# Side-chain replacements in a nanobody designed against 5-hydroxyisourate hydrolase

The starting design was a 125-residue nanobody (VHH) that lay across several strands and the adjoining loops of its target, 5-hydroxyisourate hydrolase. All structures and outcomes here were computed rather than measured, and experiments could show different effects on binding.

Target sequence: MGSEAKHDPKTATLSSHVLDTSLGTPGKALSMKLFVQNEDGSYKALSSHKTNSDGRVKGFPTLVAGVYKLVFDTDGYYKAMNTECFYPECSVVFRTKLGEHYHVPLLVSPFGYTTYRGS

Starting nanobody: EVQLVESGGGLVQPGGSLRLSCAASGFTFSIAVMAWFRQAPGKEREGVSGIFLDNGSTYYADSVKGRFTISSDNAKNTVYLQMNSLRPEDTAVYYCARFTIVGVPGKDPLIKSYWGKGTLVTVSS

The predicted pose of the binder on its target:
């Protein structure tokens, strides 16, 4: 992708950032999967990702307009730390429009999470 | 202008109780987690308890479960940590923290962390 592919009004872009509120640090090495919703309401897997040392994911695919689901493997994350997590997973379902950027942050602990779309 | 102010620390005998308070001011957005951390001399800071302000969910470190209770008064922008059955190993500076998502026009939202200056709890005979 050259500089001309940075912005494409026929696509949407996605980013994510995880903070582990129980540690007060970025949620490093947390796995997640991205899905797109089919016309029948079921979900098709698109890609898998893991947060970096800053708790961020780089390299989500570009998206089209649609309904998507981002599933965070919070159970696997906390199991790696010998901590029980109430949630087998946490998920966020969201809609996209062409020409827009979407950031899906996650504030997480073993027994709670919250998110919202920023600007 | 953003402030977290802890209070309620002090000297208490083993088996005693204290209630810590953390008053938050200067925040323009209310989706946040408020949490207590502690740091004993010569040790790393560790998480104690937290509360998700939007839904009331709470979590506790194993070392304090059943003895400590976190609660919030959202009208006063204040969270509390009730500490019962205190032990000498609970001696530490207790810090209030707030983790929040801050929107920036035209940019990704930021997750921001804010920390108070701490309040000392000493558990000793």
């Amino acid at each position: 992708m050259g500089s001309e592919a940075k912005h494409d009004p026929k696509t949407a872009t996605l980013s994510s950032h995880v903070l582990d509120t129980s540690l007060g640090t970025p949620g490093k090495a947390l796995s997640m999967k991205l899905f797109v919703q089919n016309e029948d309401g079921s979900y098709k897997a698109l890609s898998s990702h893991k947060t970096n040392s800053d708790g961020r994911v780089k390299g989500f695919p570009t998206l089209v307009a649609g309904v998507y689901k981002l599933v965070f493997d919070t159970d696997g994350y906390y199991k790696a730390m010998n901590t029980e997590c109430f949630y087998p997973e946490c998920s966020v379902v969201f809609r996209t429009k062409l020409g827009e950027h979407y950031h899906v942050p996650l504030l997480v602990s073993p027994f709670g999470y919250t998110t919202y779309r920023g600007s | 202008e953003v402030q977290l102010v802890e209070s309620g620390g002090g000297l208490v005998q083993p088996g005693g109780s204290l209630r810590l308070s953390c008053a938050a001011s200067g925040f323009t957005f209310s989706i946040a987690v408020m949490a207590w951390f502690r740091q004993a001399p010569g040790k790393e800071r560790e998480g104690v308890s937290g509360i998700f302000l939007d839904n009331g969910s709470t979590y506790y470190a194993d070392s304090v479960k059943g003895r400590f209770t976190i609660s919030s008064d959202n009208a006063k922008n204040t969270v509390y940590l009730q500490m019962n059955s205190l032990r000498p190993e609970d001696t530490a500076v207790y810090y209030c923290a707030r983790f929040t998502i801050v929107g920036v026009p035209g940019k990704d939202p930021l997750i921001k962390s804010y920390w108070g200056k701490g309040t000392l709890v000493t558990v000793s005979s």

Residues are numbered sequentially along each chain, not by an antibody scheme.

In CDR1, Ile31 rested on target Tyr116, and Val33 on target Thr21 and Leu107. Framework residue Phe37 covered target Ser22, Leu23 and Gly24. CDR2 contributed packing through Phe52 and Tyr59, and hydrogen bonds from Asp54 to target Thr114 and from Tyr59 to target Thr21. In CDR3, Phe99, Ile101, Pro109 and Ile111 spread over a surface that included target Leu19, His103, Pro105 and Leu107, while Asp108 hydrogen-bonded to target Ser15 and His101.

Each mutant was made from, and compared with, the best design up to that point, called the parent.

## Isoleucine 31 to leucine and aspartate 54 to glutamate

This pair of replacements was predicted to impair binding. In the parent, Ile31 packed against target Tyr116 and Asp54 hydrogen-bonded to target Thr114. The mutant could not be placed reliably on the target. Shifting a branch point or lengthening an acid may have spoiled a close fit, but the two effects could not be separated.

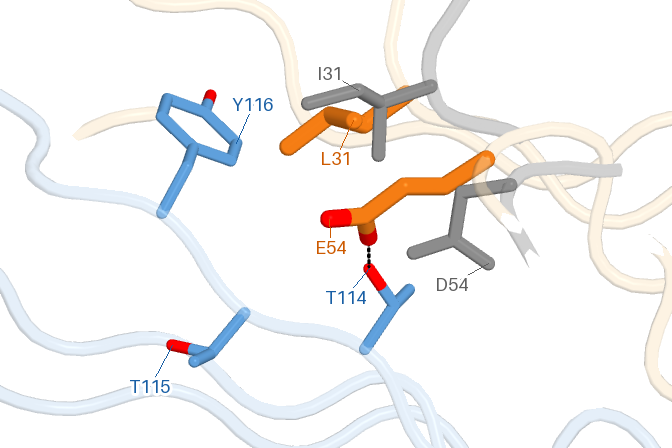
Isoleucine 31 to leucine and aspartate 54 to glutamate near target Thr114, Thr115 and Tyr116, with old side chains gray, new ones orange and target residues blue. In every panel, a dashed line is a polar contact in that particular model; the text counts only contacts that most of the models share.

## Phenylalanine 52 to tyrosine

Predicted affinity fell sharply with this CDR2 replacement, and no dependable binding mode emerged. Phe52 had lain against target Leu107, Ser109, Gly112, Tyr113 and Thr114. Tyrosine adds only a hydroxyl, which suggested that the site lacked either room or a hydrogen-bonding partner for it.

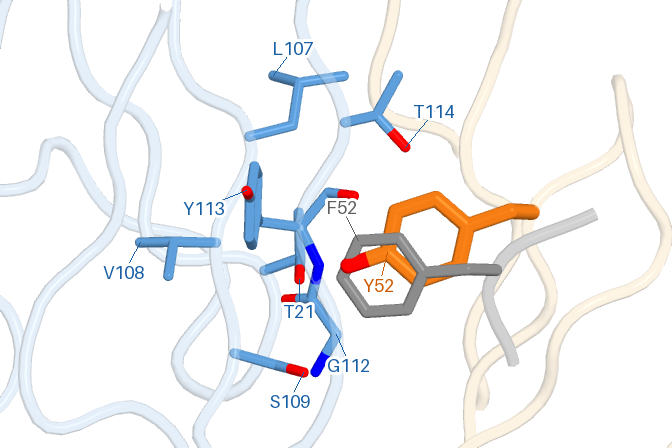
Phenylalanine 52 to tyrosine, with target residues including Leu107, Ser109, Tyr113 and Thr114.

## Phenylalanine 99 to isoleucine

The mutant underperformed badly in silico. The parent's CDR3 ring had covered target Leu19, Thr21 and Gly24, whereas the mutant's placement was uncertain. Isoleucine is also hydrophobic, so the broad, flat shape of the ring probably mattered.

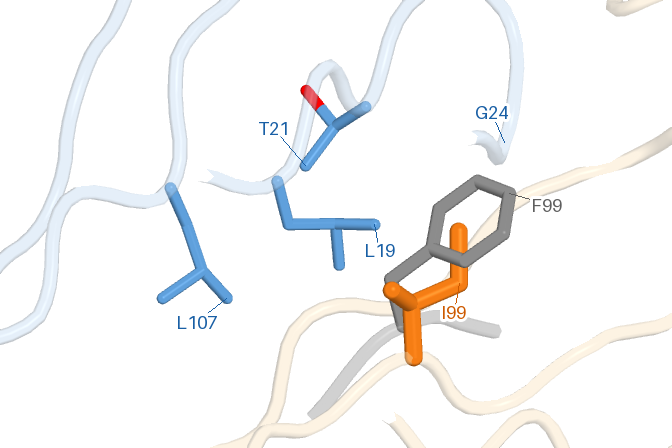
Phenylalanine 99 to isoleucine beside target Leu19, Thr21, Gly24 and Leu107.

## Phenylalanine 99 to proline and aspartate 108 to asparagine

Computed binding went down steeply, and no reliable complex was obtained. Proline removed the same aromatic ring and constrained the backbone. Asparagine removed the charge from a residue that had hydrogen-bonded to target Ser15 and His101 and packed against His103. Given the isoleucine result, loss of the ring may have been enough, leaving the effect of Asn108 unknown.

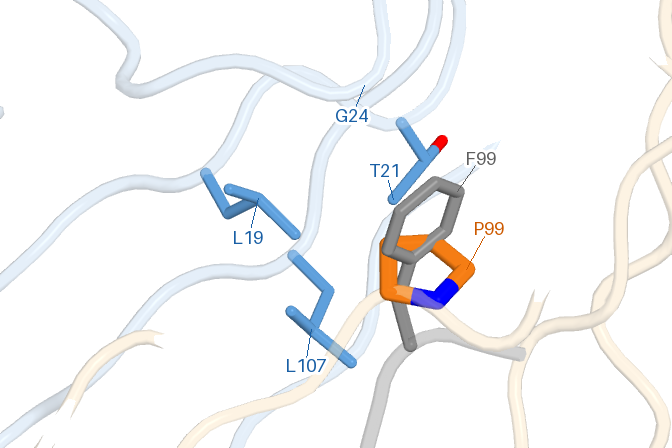
Phenylalanine 99 to proline, superposed on the parent's pose, with target Leu19, Thr21, Gly24 and Leu107.

## Valine 33 to serine and glycine 106 to leucine

This mutant was expected to be a much weaker binder. Val33 had packed against target Thr21 and Leu107, while Gly106 in CDR3 had no persistent contact. The mutant found no convincing position on the target. Serine may have left a nonpolar patch uncovered, or leucine may have disturbed a loop shape that needed glycine.

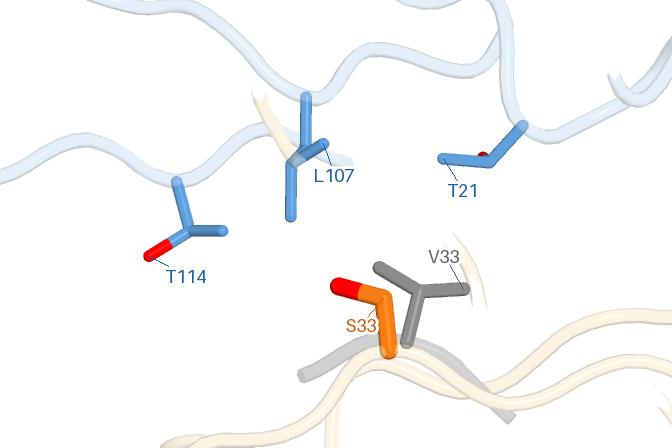
Valine 33 to serine, superposed on the parent's pose, with target Thr21, Leu107 and Thr114.

## Leucine 110 to glutamate

Predicted affinity rose with this CDR3 replacement. Leu110 had only grazed target Arg56, whereas Glu110 formed a salt bridge with it. Giving that positive charge an acidic partner was the likeliest source of the gain. Elsewhere, binder Thr100 and the backbone of Ile31 gained hydrogen bonds to target Tyr116, and Ile101 reached target Gly118. This mutant became the parent.

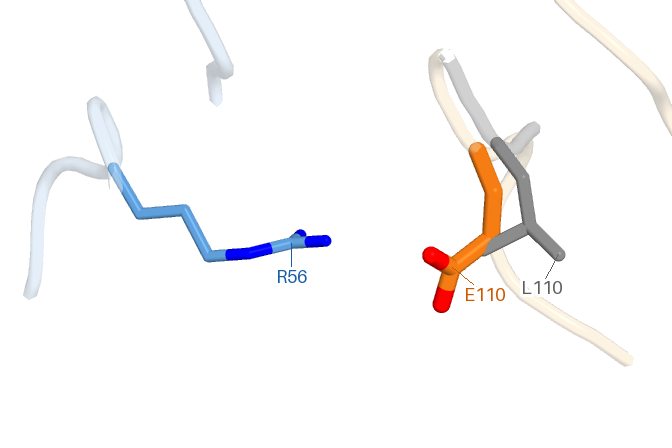
Leucine 110 to glutamate next to target Arg56.

## Serine 113 to tryptophan

Computed binding was essentially unchanged. Binder Ser113, in CDR3, had scarcely reached target Leu19, and the large indole packed against both Leu19 and Pro26. However, the recently gained contacts with target Tyr116 and Gly118 disappeared, possibly offsetting the new packing. The replacement was not retained.

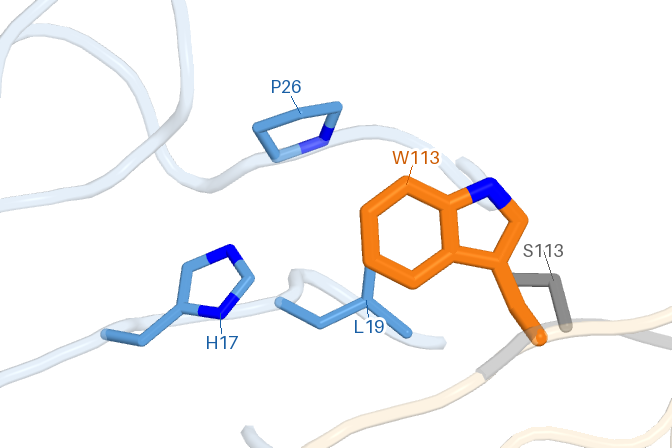
Serine 113 to tryptophan with target His17, Leu19 and Pro26.

## Alanine 32 to glycine and threonine 100 to aspartate

Together, these replacements were predicted to improve binding. Gly32, like the alanine, made only marginal contact with target Tyr116, and Asp100 kept the threonine's hydrogen bond to that residue. Binder Phe99 gained packing on target Leu107 and Ile101 on target Thr115, although the Ile31 backbone bond to Tyr116 was lost. A carboxylate may have been a better acceptor, or glycine may have let the loops settle closer. Neither replacement was tested alone, and both were carried forward.

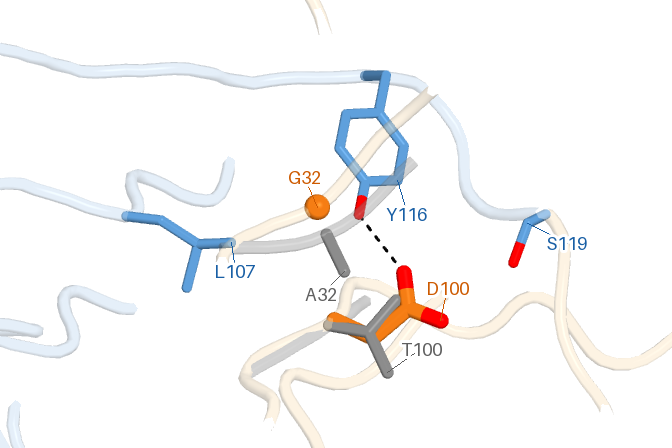
Alanine 32 to glycine and threonine 100 to aspartate with target Leu107, Tyr116 and Ser119.

## Glycine 103 to isoleucine

The mutant fell far short of the parent in silico. Gly103 in CDR3 had sat lightly against target Gly118 and Ser119. Isoleucine packed on target Leu107 and Tyr116 instead, and the nanobody shifted. Binder Tyr59 and Pro109 gained contacts, but Val33 left target Leu107, and both Asp100 and the Ile101 backbone lost hydrogen bonds to target Tyr116. The added bulk apparently displaced interactions more valuable than those it made.

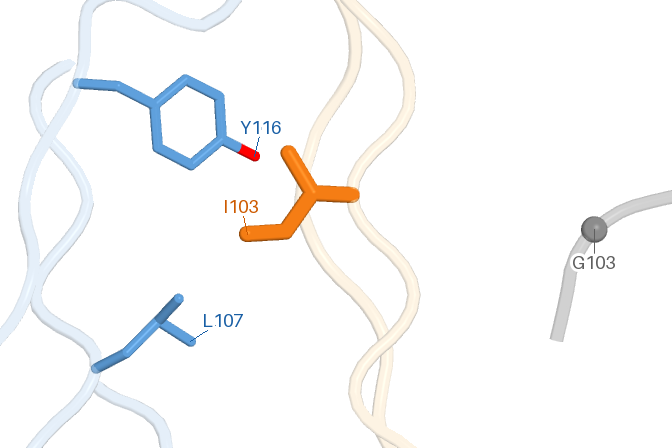
Glycine 103 to isoleucine with target Leu107 and Tyr116, the parent superposed on the mutant's pose.

## Asparagine 55 to arginine and glycine 103 to valine

A large drop in affinity was predicted. Arg55 in CDR2 hydrogen-bonded to the backbone of target Tyr113, which the asparagine had hardly touched, and Val103 packed on target Tyr116 and Gly118. Binder Ile101 gained packing on target Thr114, and Pro109 traded target His103 for Pro105. As with isoleucine at 103, Asp100 and Ile101 lost their hydrogen bonds to Tyr116. The repeated pattern implicated the branched side chain at 103, though a cost from Arg55 could not be excluded.

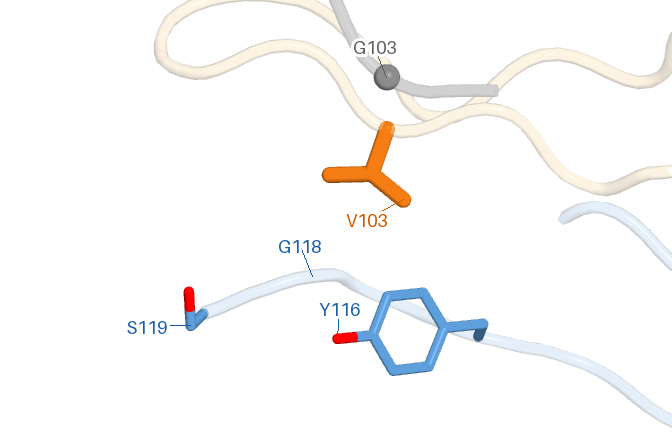
Glycine 103 to valine with target Tyr116, Gly118 and Ser119.

## Phenylalanine 29 to serine

This CDR1 replacement was predicted to impair binding severely. Neither side chain made lasting contact with the target. Even so, binder Asp100 lost its bond to target Tyr116, Pro109 left target Arg117 and Ile111 left target Val18, while Phe52 regained packing on target Leu107. A phenylalanine here commonly anchors CDR1 against the nanobody's core, so its removal may have loosened the binding loops indirectly.

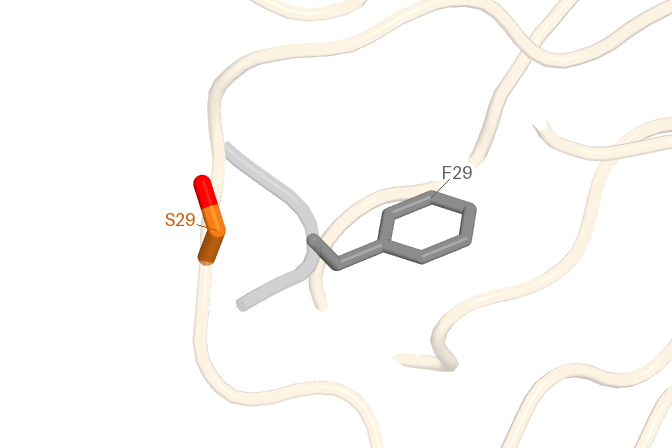
Phenylalanine 29 to serine, the parent superposed on the mutant's pose, with no target residue near enough to draw.

## Phenylalanine 99 to methionine and aspartate 108 to histidine

The double mutant was expected to bind far more weakly. Met99 still touched target Leu19 and Thr21 but no longer reached Gly24 or Leu107. His108 kept neither the aspartate's hydrogen bond to target His101 nor its packing on His101 and His103. Binder Val33 and Phe37 also lost contact with target Leu107 and Ser22, respectively. Both replacements thinned the interface, and either could have been responsible.

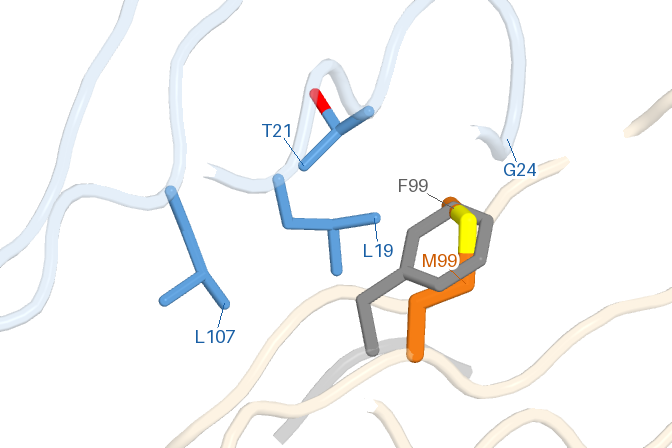
Phenylalanine 99 to methionine with target Leu19, Thr21, Gly24 and Leu107.

## Glycine 32 to arginine and aspartate 54 to asparagine

Computed binding went down markedly. Arg32 lost the glycine's faint contact with target Tyr116, and Asn54 merely brushed target Thr114, where aspartate had formed a hydrogen bond. Binder Asp108 regained its bond to target Ser15, but Asp100 and Ile101 lost theirs to Tyr116, and Pro109 left target Arg117. Crowding at 32 and a poorer acceptor at 54 were both plausible causes.

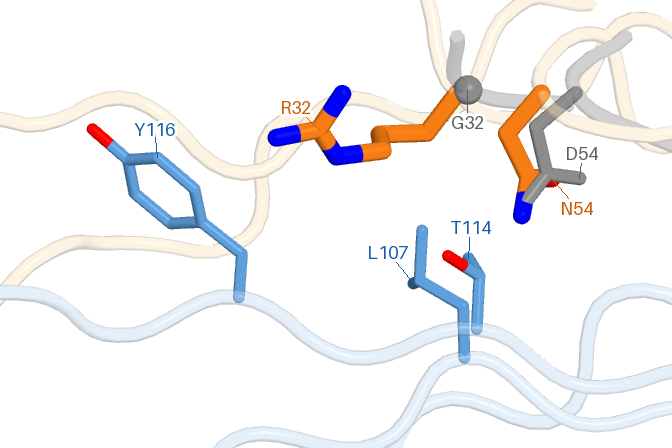
Glycine 32 to arginine and aspartate 54 to asparagine with target Leu107, Thr114 and Tyr116.

## Phenylalanine 52 to tyrosine in the Gly32, Asp100, Glu110 background

Predicted affinity again fell sharply. In this parent, Phe52 packed against target Ser109, Gly112, Tyr113 and Thr114, and the tyrosine mutant once more lacked a trustworthy placement. The same result in both backgrounds supported a local intolerance of the hydroxyl.

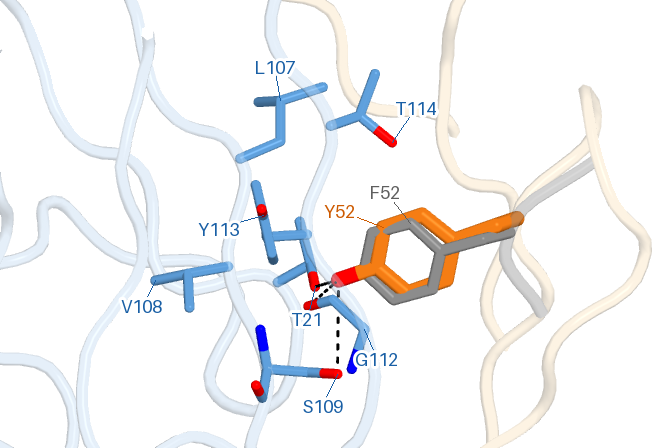
Phenylalanine 52 to tyrosine, with target residues including Ser109, Gly112, Tyr113 and Thr114.

## Serine 57 to alanine

This CDR2 mutant outperformed the parent in silico and was kept. Both serine and alanine made only slight contact with target Phe111 and Gly112. The new interactions lay in CDR3, where Asp100 and the Ile101 backbone hydrogen-bonded to target Ser119. Removing a hydroxyl beside a nonpolar surface may have helped, but the local contacts did not explain the gain.

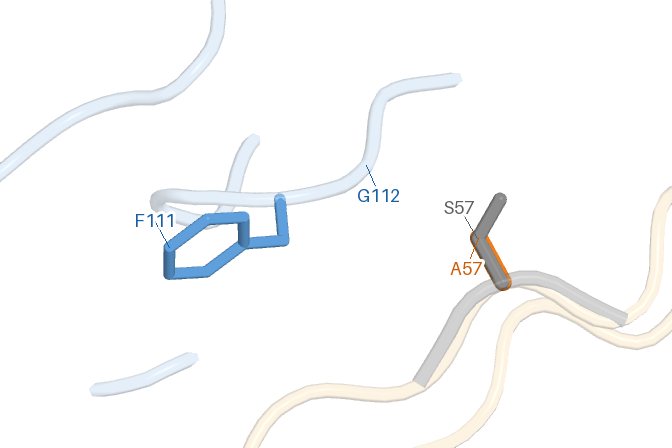
Serine 57 to alanine beside target Phe111 and Gly112.

## The resulting design and the target's preferences

The best design carried alanine 32 to glycine, serine 57 to alanine, threonine 100 to aspartate and leucine 110 to glutamate. It was predicted to bind far better than the starting design, with a confidently modelled interface.

Final nanobody: EVQLVESGGGLVQPGGSLRLSCAASGFTFSIGVMAWFRQAPGKEREGVSGIFLDNGATYYADSVKGRFTISSDNAKNTVYLQMNSLRPEDTAVYYCARFDIVGVPGKDPEIKSYWGKGTLVTVSS

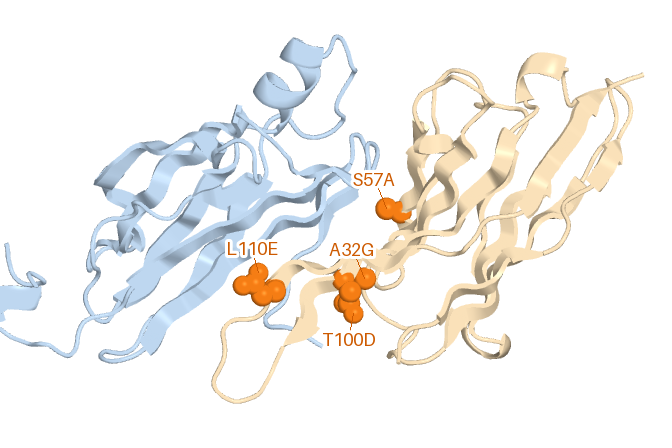
The final complex, with the target pale blue, the nanobody pale orange and side chains that differ from the start as orange spheres.

The predictions favored a hydrophobic center over target Leu19, Thr21, Pro105 and Leu107, supplied by binder Val33, Phe99, Ile101 and Ile111 and flanked by Phe37, Phe52 and Tyr59. Phenylalanine was preferred at both 52 and 99, and at 29, where it probably supported the loops.

Around that center, the models favored acidic residues with specific partners: Glu110 for target Arg56, Asp100 for Tyr116 and Ser119, Asp54 for Thr114, and Asp108 for His101. Only Glu110 was isolated by a single replacement. Small residues suited binder positions 32, 57 and 103, with the backbone of Gly103 hydrogen-bonding to that of target Ser119 in the final model.

The predictions argued against a hydroxyl on the ring at 52, non-aromatic residues at 99 and branched side chains at 103. Added packing brought no computed benefit when it came at the expense of the hydrogen bonds to target Tyr116.